Review of a minibinder against a cystatin domain

The target was a eukaryotic cystatin domain-containing protein, or possibly one domain of it. The binding site comprised mainly its glycine-rich N-terminal segment, a valine-bearing hairpin and a leucine-proline loop, with charged residues alongside.

Target sequence: MSTMVGGVGQARPVDDELRSVVSQVRGDIEAKAGKQFETFEPVSYATQVVAGTHFFIKVNVGDSHLHAKVFRSLPPVSFEVKEVQLGKTAEDPVNSF

Starting binder, 90 residues: SKRNLAEMIKWLKRFLKELEENLEDFVAQGDGSAAEALRKFRKFLRKFQRLVDNGEPSHRKLRKLFEEFAKFPHFAKYRDMFRALFDYYQ

Here is the predicted structure of the unmutated complex.
């Protein structure tokens, strides 16, 4: 009985994989947030192995942070922004929604 | 086709890497069930690598290997994902 296998992992600093994901979804994140951001700097993320990958992403948007939940599917690859939470701080944990 | 096989192996490798990292995260948190899962996972990973590196990997062989992987209770939740992936690259 392994309820933790495939749970949300630990937060990691931004890397090239995350930058690639964010480049695909920034517009969708802004659409869901209802505004465009002048500052949009990915900071950290956690992942969950599902039928594809959930990304739980912290983005510095200047005065505050946002957290975004993004799904990357199995092939054929597509991306879906599932949720955006505004008004976060740098210290708010990102690895659960 | 040979291209489909290579792409499928690429995605399987990505999944295995992500799952190993996930298991390592929970082991680091002291989860004993994750430690057992990680030991079984690494034994499987060696079988996978031998097939890919030294065997003659094929869609059928890989599908069979991952069906066996999904028989472990720790990994049974991925059975339908594997079937979908293998069906896509068929």
């Amino acid at each position: 009985m392994s309820t933790m296998v495939g749970g949300v992992g630990q937060a990691r600093p931004v890397d090239d994989e995350l930058r690639s994901v964010v480049s695909q979804v920034r517009g969708d994140i802004e659409a869901k947030a209802g505004k465009q951001f002048e500052t949009f700097e990915p900071v950290s993320y956690a992942t969950q192995v599902v039928a594809g990958t959930h990304f739980f992403i912290k983005v510095n948007v200047g005065d505050s942070h946002l957290h975004a939940k993004v799904f990357r599917s199995l092939p054929p690859v597509s991306f879906e922004v599932k949720e955006v939470q505004l008004g976060k701080t740098a210290e708010d944990p990102v690895n659960s929604f | 086709s040979k291209r489909n096989l290579a792409e499928m192996i690429k995605w399987l490798k990505r999944f295995l890497k992500e799952l190993e990292e996930n298991l390592e995260d929970f082991v680091a948190q002291g989860d004993g069930s994750a430690a057992e899962a990680l030991r079984k996972f690494r034994k499987f990973l060696r079988k996978f690598q031998r097939l890919v590196d030294n065997g003659e990997p094929s869609h059928r062989k890989l599908r069979k290997l991952f069906e066996e992987f999904a028989k472990f209770p720790h990994f049974a939740k991925y059975r339908d994902m594997f079937r979908a992936l293998f069906d896509y690259y068929q």

All structures and binding effects came from computational models, and none was measured.

In the starting model, the binder's first helix supplied salt bridges, from Glu18 to target Arg72 and from Asp25 to target Arg12. Its fourth helix lay against the hairpin and the leucine-proline loop.

1. Relative to the starting design, p.Asp25Glu made the predicted interaction weaker. The longer side chain on helix 1 kept its contacts with target Gly9 and Gln10 but lost the salt bridge to Arg12, and binder Phe26 came away from target Val8. Since the charge was unchanged, reach probably mattered.

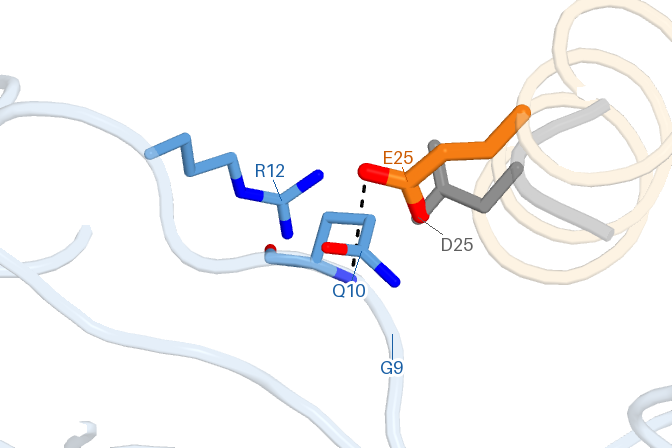
The p.Asp25Glu site with target Gly9, Gln10 and Arg12, showing the old side chain in gray, the new one in orange and target residues in blue. These views use one predicted model apiece and draw its polar contacts as dashes; the text goes by what most predictions agree on, which may be fewer bonds.

2. Binding was modelled for p.Arg14Phe/p.Phe26Tyr/p.Tyr78Phe, and the result was a large loss. On helix 1, Phe14 rested on target Glu17 instead of Arg72, and Tyr26 kept only target Met4. On helix 4, Phe78 lacked the hydroxyl to bond with the target's Val49 backbone. Binder Glu18 also lost its salt bridge, so several causes were plausible.

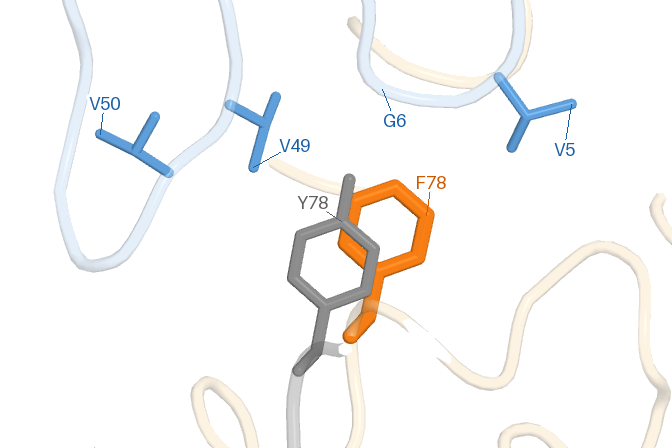
The p.Tyr78Phe site with target Val5, Gly6, Val49 and Val50.

3. With p.Asp25Asn/p.Ala37Ile/p.Met81Phe, engagement was expected to be severely impaired. The mutations removed the charge facing target Arg12 and added bulk near target Val5 and Leu74. The mutant could not be placed reliably, leaving no contacts to explain the loss.

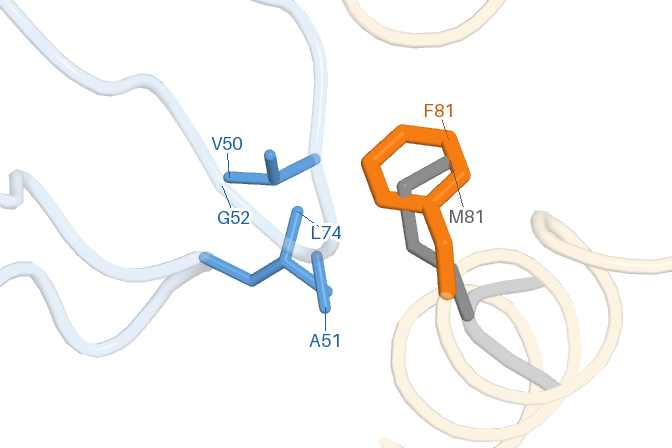
The p.Met81Phe site with target Val50, Ala51, Gly52 and Leu74.

4. The mutation p.Ser33Asp made the predicted interaction neither stronger nor weaker. This helix 2 position exchanged a hydrogen bond to the target's Met1 backbone for packing against Ser2, apparently an even trade. It was not retained.

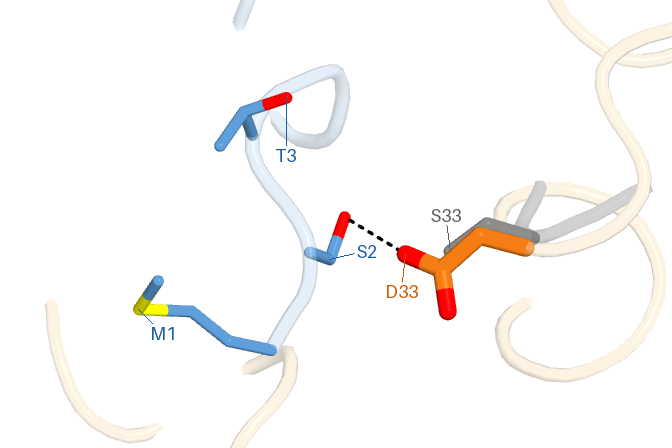
The p.Ser33Asp site with target Met1, Ser2 and Thr3.

5. For p.Phe15Met/p.His74Gln/p.Tyr78Val, computed binding showed a loss. Binder positions 15 and 78 both let go of target Val49, and loop residue 74 lost its hydrogen bond to target Ser2. Removing two aromatic rings may have left the hairpin poorly covered, although binder Met81 now reached it.

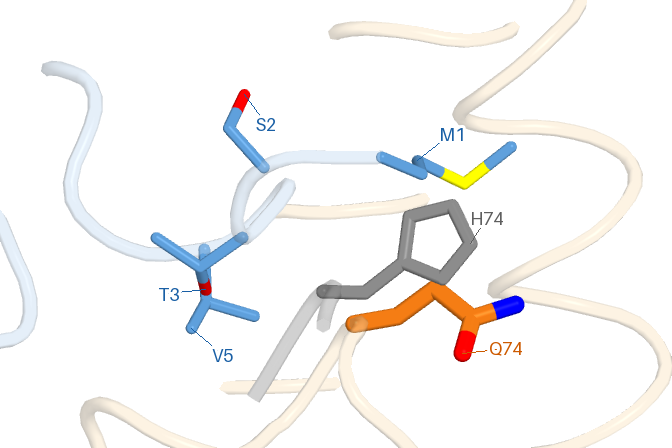
The p.His74Gln site with target Met1, Ser2, Thr3 and Val5.

6. When the binder took on p.Met81Tyr, predicted engagement was impaired. The ring on helix 4 still met target Ala51 and Leu74, but binder Tyr78 switched its hydrogen bond from the backbone of target Val49 to that of Gly6. The bulkier residue may have displaced its neighbour.

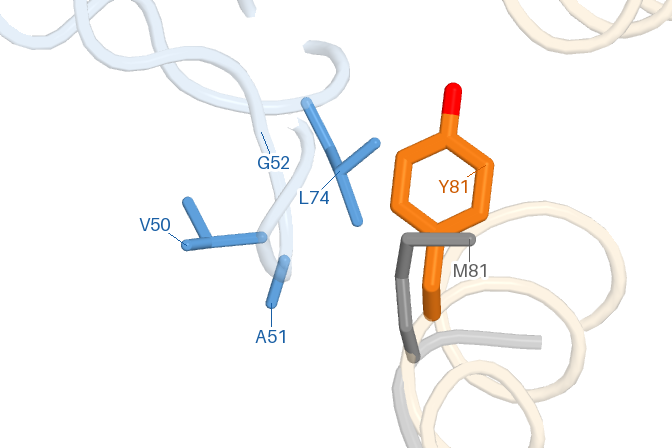
The p.Met81Tyr site with target Val50, Ala51, Gly52 and Leu74.

7. Against the starting design, still the best design so far, p.Phe75Gly weakened the modelled interaction. Glycine left no side chain to cover target Val5 and may have loosened the binder's loop. Binder Arg14 also lost its packing against target Arg72.

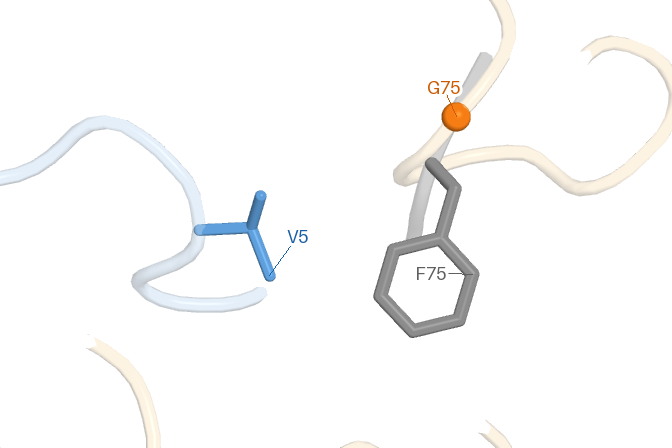
The p.Phe75Gly site with target Val5.

8. Binding was computed for p.Asn4Lys/p.Ser33Asp, and the result was parity. Position 4 on helix 1 had no lasting target contact in either form, and Asp33 only grazed target Met1 and Ser2. Binder Asp31 left target Met4 at no evident cost. Neither mutation was kept.

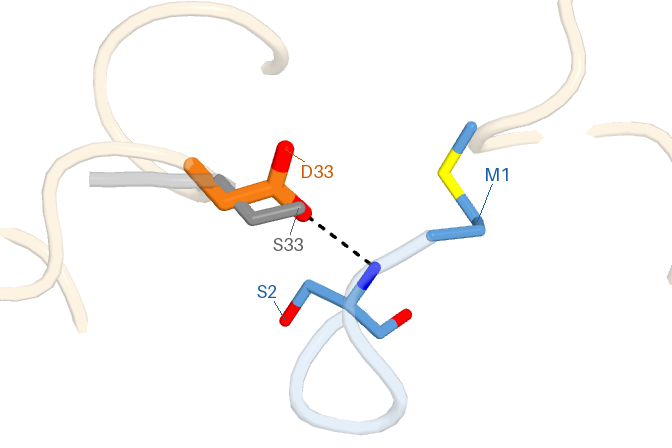
The p.Ser33Asp site with target Met1 and Ser2.

9. With p.Glu21Arg/p.Gln29Glu, engagement was predicted to be enhanced. On helix 1, Glu21 had only brushed target Arg12, whereas Arg21 packed against it despite their like charges, as the flat ends of arginines can. Position 29 stayed in marginal contact with target Gln10. The new packing was a plausible cause, though untested alone, and both mutations were carried forward.

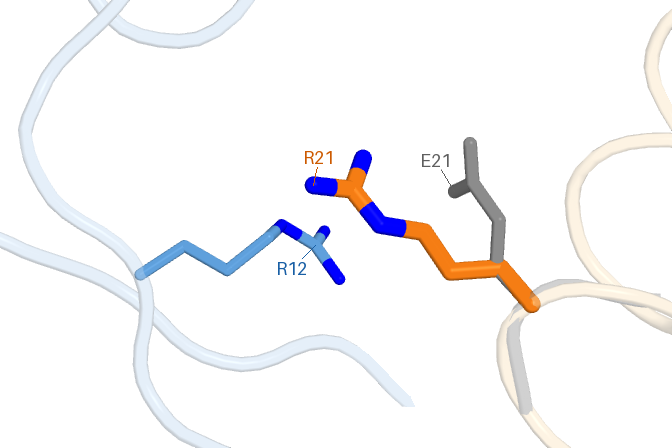
The p.Glu21Arg site with target Arg12.

10. Relative to that new design, p.Leu85Val made the predicted interaction stronger. The shorter, branched side chain on helix 4 met target Leu74 in place of Pro75, while binder Arg21 gained a salt bridge to target Glu17. A small resettling of the binder could have linked the two changes. The mutation was kept.

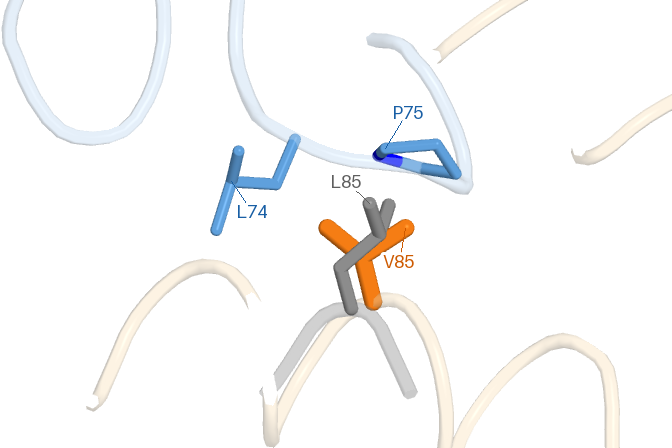
The p.Leu85Val site with target Leu74 and Pro75.

11. For p.Arg21Trp/p.Glu29Ser/p.His74Met, modelled binding fell below the best design so far. Trp21 lay against target Arg12 but could not form the salt bridge to Glu17. Ser29 lost a faint contact, Met74 remained peripheral, and binder Leu23 left target Val5. The missing charge pair may have contributed.

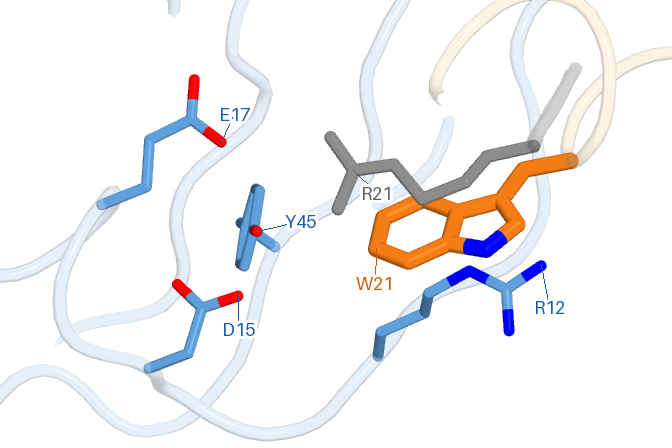
The p.Arg21Trp site with target Arg12, Asp15, Glu17 and Tyr45.

12. When the binder took on p.Ser33Asp/p.Leu45Lys/p.Lys77Met, predicted engagement was enhanced. On helix 4, Met77 replaced a hydrogen bond to the target's Val5 backbone with packing against Val5 and Gly6, a patch suited to a nonpolar chain. Binder Asn22 traded its bond to target Gly6 for bonds to Thr47, and binder Leu23 shifted from target Val5 to Met4. On helix 2, Asp33 stayed marginal and Lys45 made no steady contact. Credit could not be assigned to any one mutation, and all three were retained.

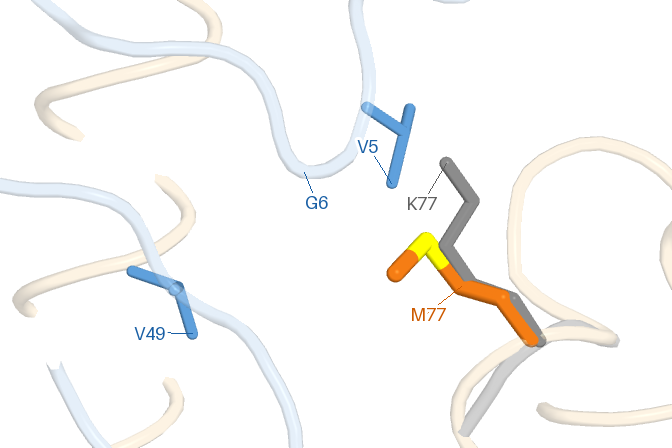
The p.Lys77Met site with target Val5, Gly6 and Val49.

13. Compared with the updated design, p.Met8Leu left the predicted interaction about as strong. Neither side chain at this helix 1 position held the target. Binder Asp33 gained packing against target Ser2 while binder Trp11 lost it against target Leu74, perhaps cancelling out. Met8 stayed.

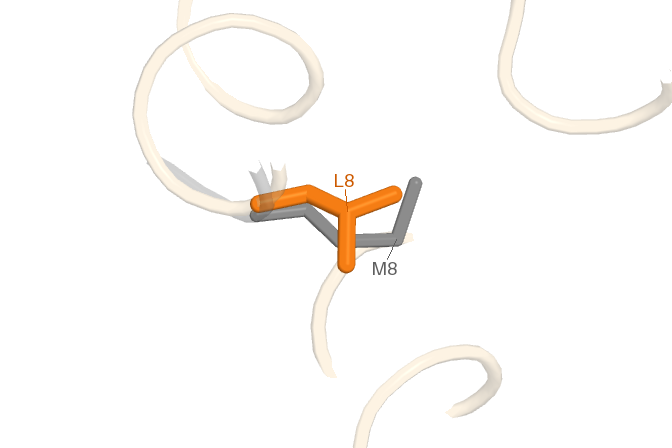
The p.Met8Leu site, with no target residue near enough to draw.

14. Binding was modelled for p.Asp25Met/p.Tyr78Phe, and the result was a large loss. The mutations removed the carboxylate that paired with target Arg12 and the hydroxyl suited to bonding the target's Val49 backbone. No dependable binding arrangement emerged, so blaming those losses remained an inference.

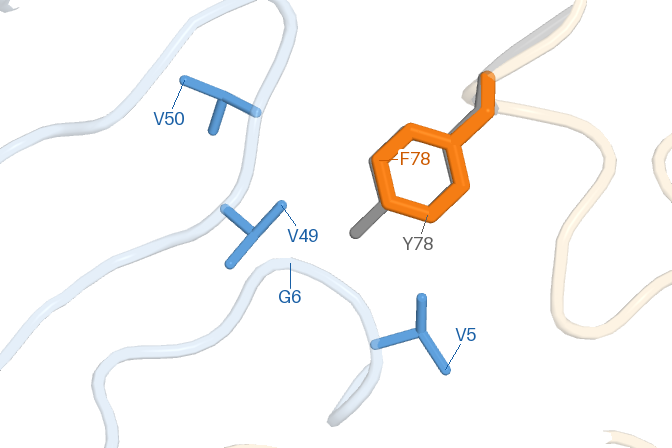
The p.Tyr78Phe site, with the mutant laid onto the earlier design's pose beside target Val5, Gly6, Val49 and Val50.

15. With p.Phe15Tyr/p.Ala34Val, engagement was expected to be greatly impaired. Tyr15 on helix 1 kept target Val49 and added a bond to the Val50 backbone, while Val34 on helix 2 still met target Met4. However, binder Leu23 and Met77 lost their packing on the target's N-terminal segment, suggesting that added bulk disturbed the fit.

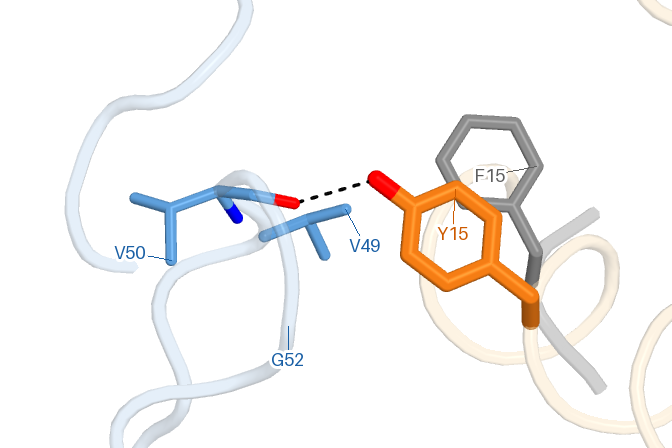
The p.Phe15Tyr site with target Val49, Val50 and Gly52.

16. Relative to the best design so far, p.Glu68Lys made no clear difference to the predicted interaction. This helix 3 position had no persistent target contact with either charge, which probably explained the tolerance. The mutation was not kept.

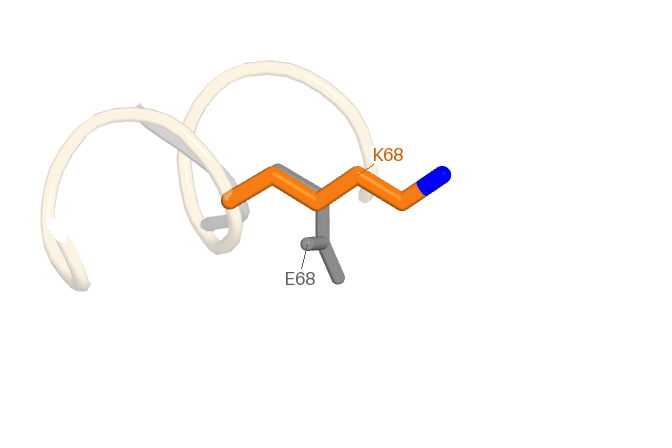
The p.Glu68Lys site, with no target residue near enough to draw.

Mutant 12 was the best design overall, carrying p.Glu21Arg/p.Gln29Glu/p.Ser33Asp/p.Leu45Lys/p.Lys77Met/p.Leu85Val. Its predicted binding was far better than that of the starting design, and its interface was modelled with confidence.

Final sequence: SKRNLAEMIKWLKRFLKELERNLEDFVAEGDGDAAEALRKFRKFKRKFQRLVDNGEPSHRKLRKLFEEFAKFPHFAMYRDMFRAVFDYYQ

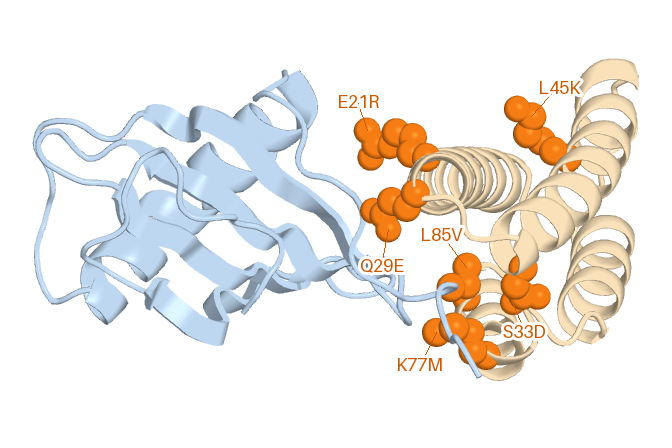
The whole final complex, with the target in pale blue, the binder in pale orange and side chains that differ from the start as orange spheres.

The predictions favored a binder with well-placed polar groups on helix 1: Glu18 for target Arg72, Arg21 for target Glu17 and Arg12, Asn22 for target Gly7 and Thr47, and the short Asp25 for target Arg12. They favored nonpolar cover for the target's N-terminal segment, supplied by binder Leu23, Phe26, Ala34, Phe75 and Met77. The hairpin was best served by the rings of binder Phe15 and Tyr78, with the latter's backbone hydrogen bond intact. Binder Trp11, flexible Met81, compact Val85, Tyr88 and Tyr89 covered the leucine-proline loop.

The predictions disfavored lengthening binder Asp25, stripping the side chain from Phe75 or putting tyrosine at position 81. Replacing Phe15 or Tyr78 also fared poorly, though only combinations were tried. Mutations at binder positions 4, 8, 33 and 68 showed no clear benefit of their own.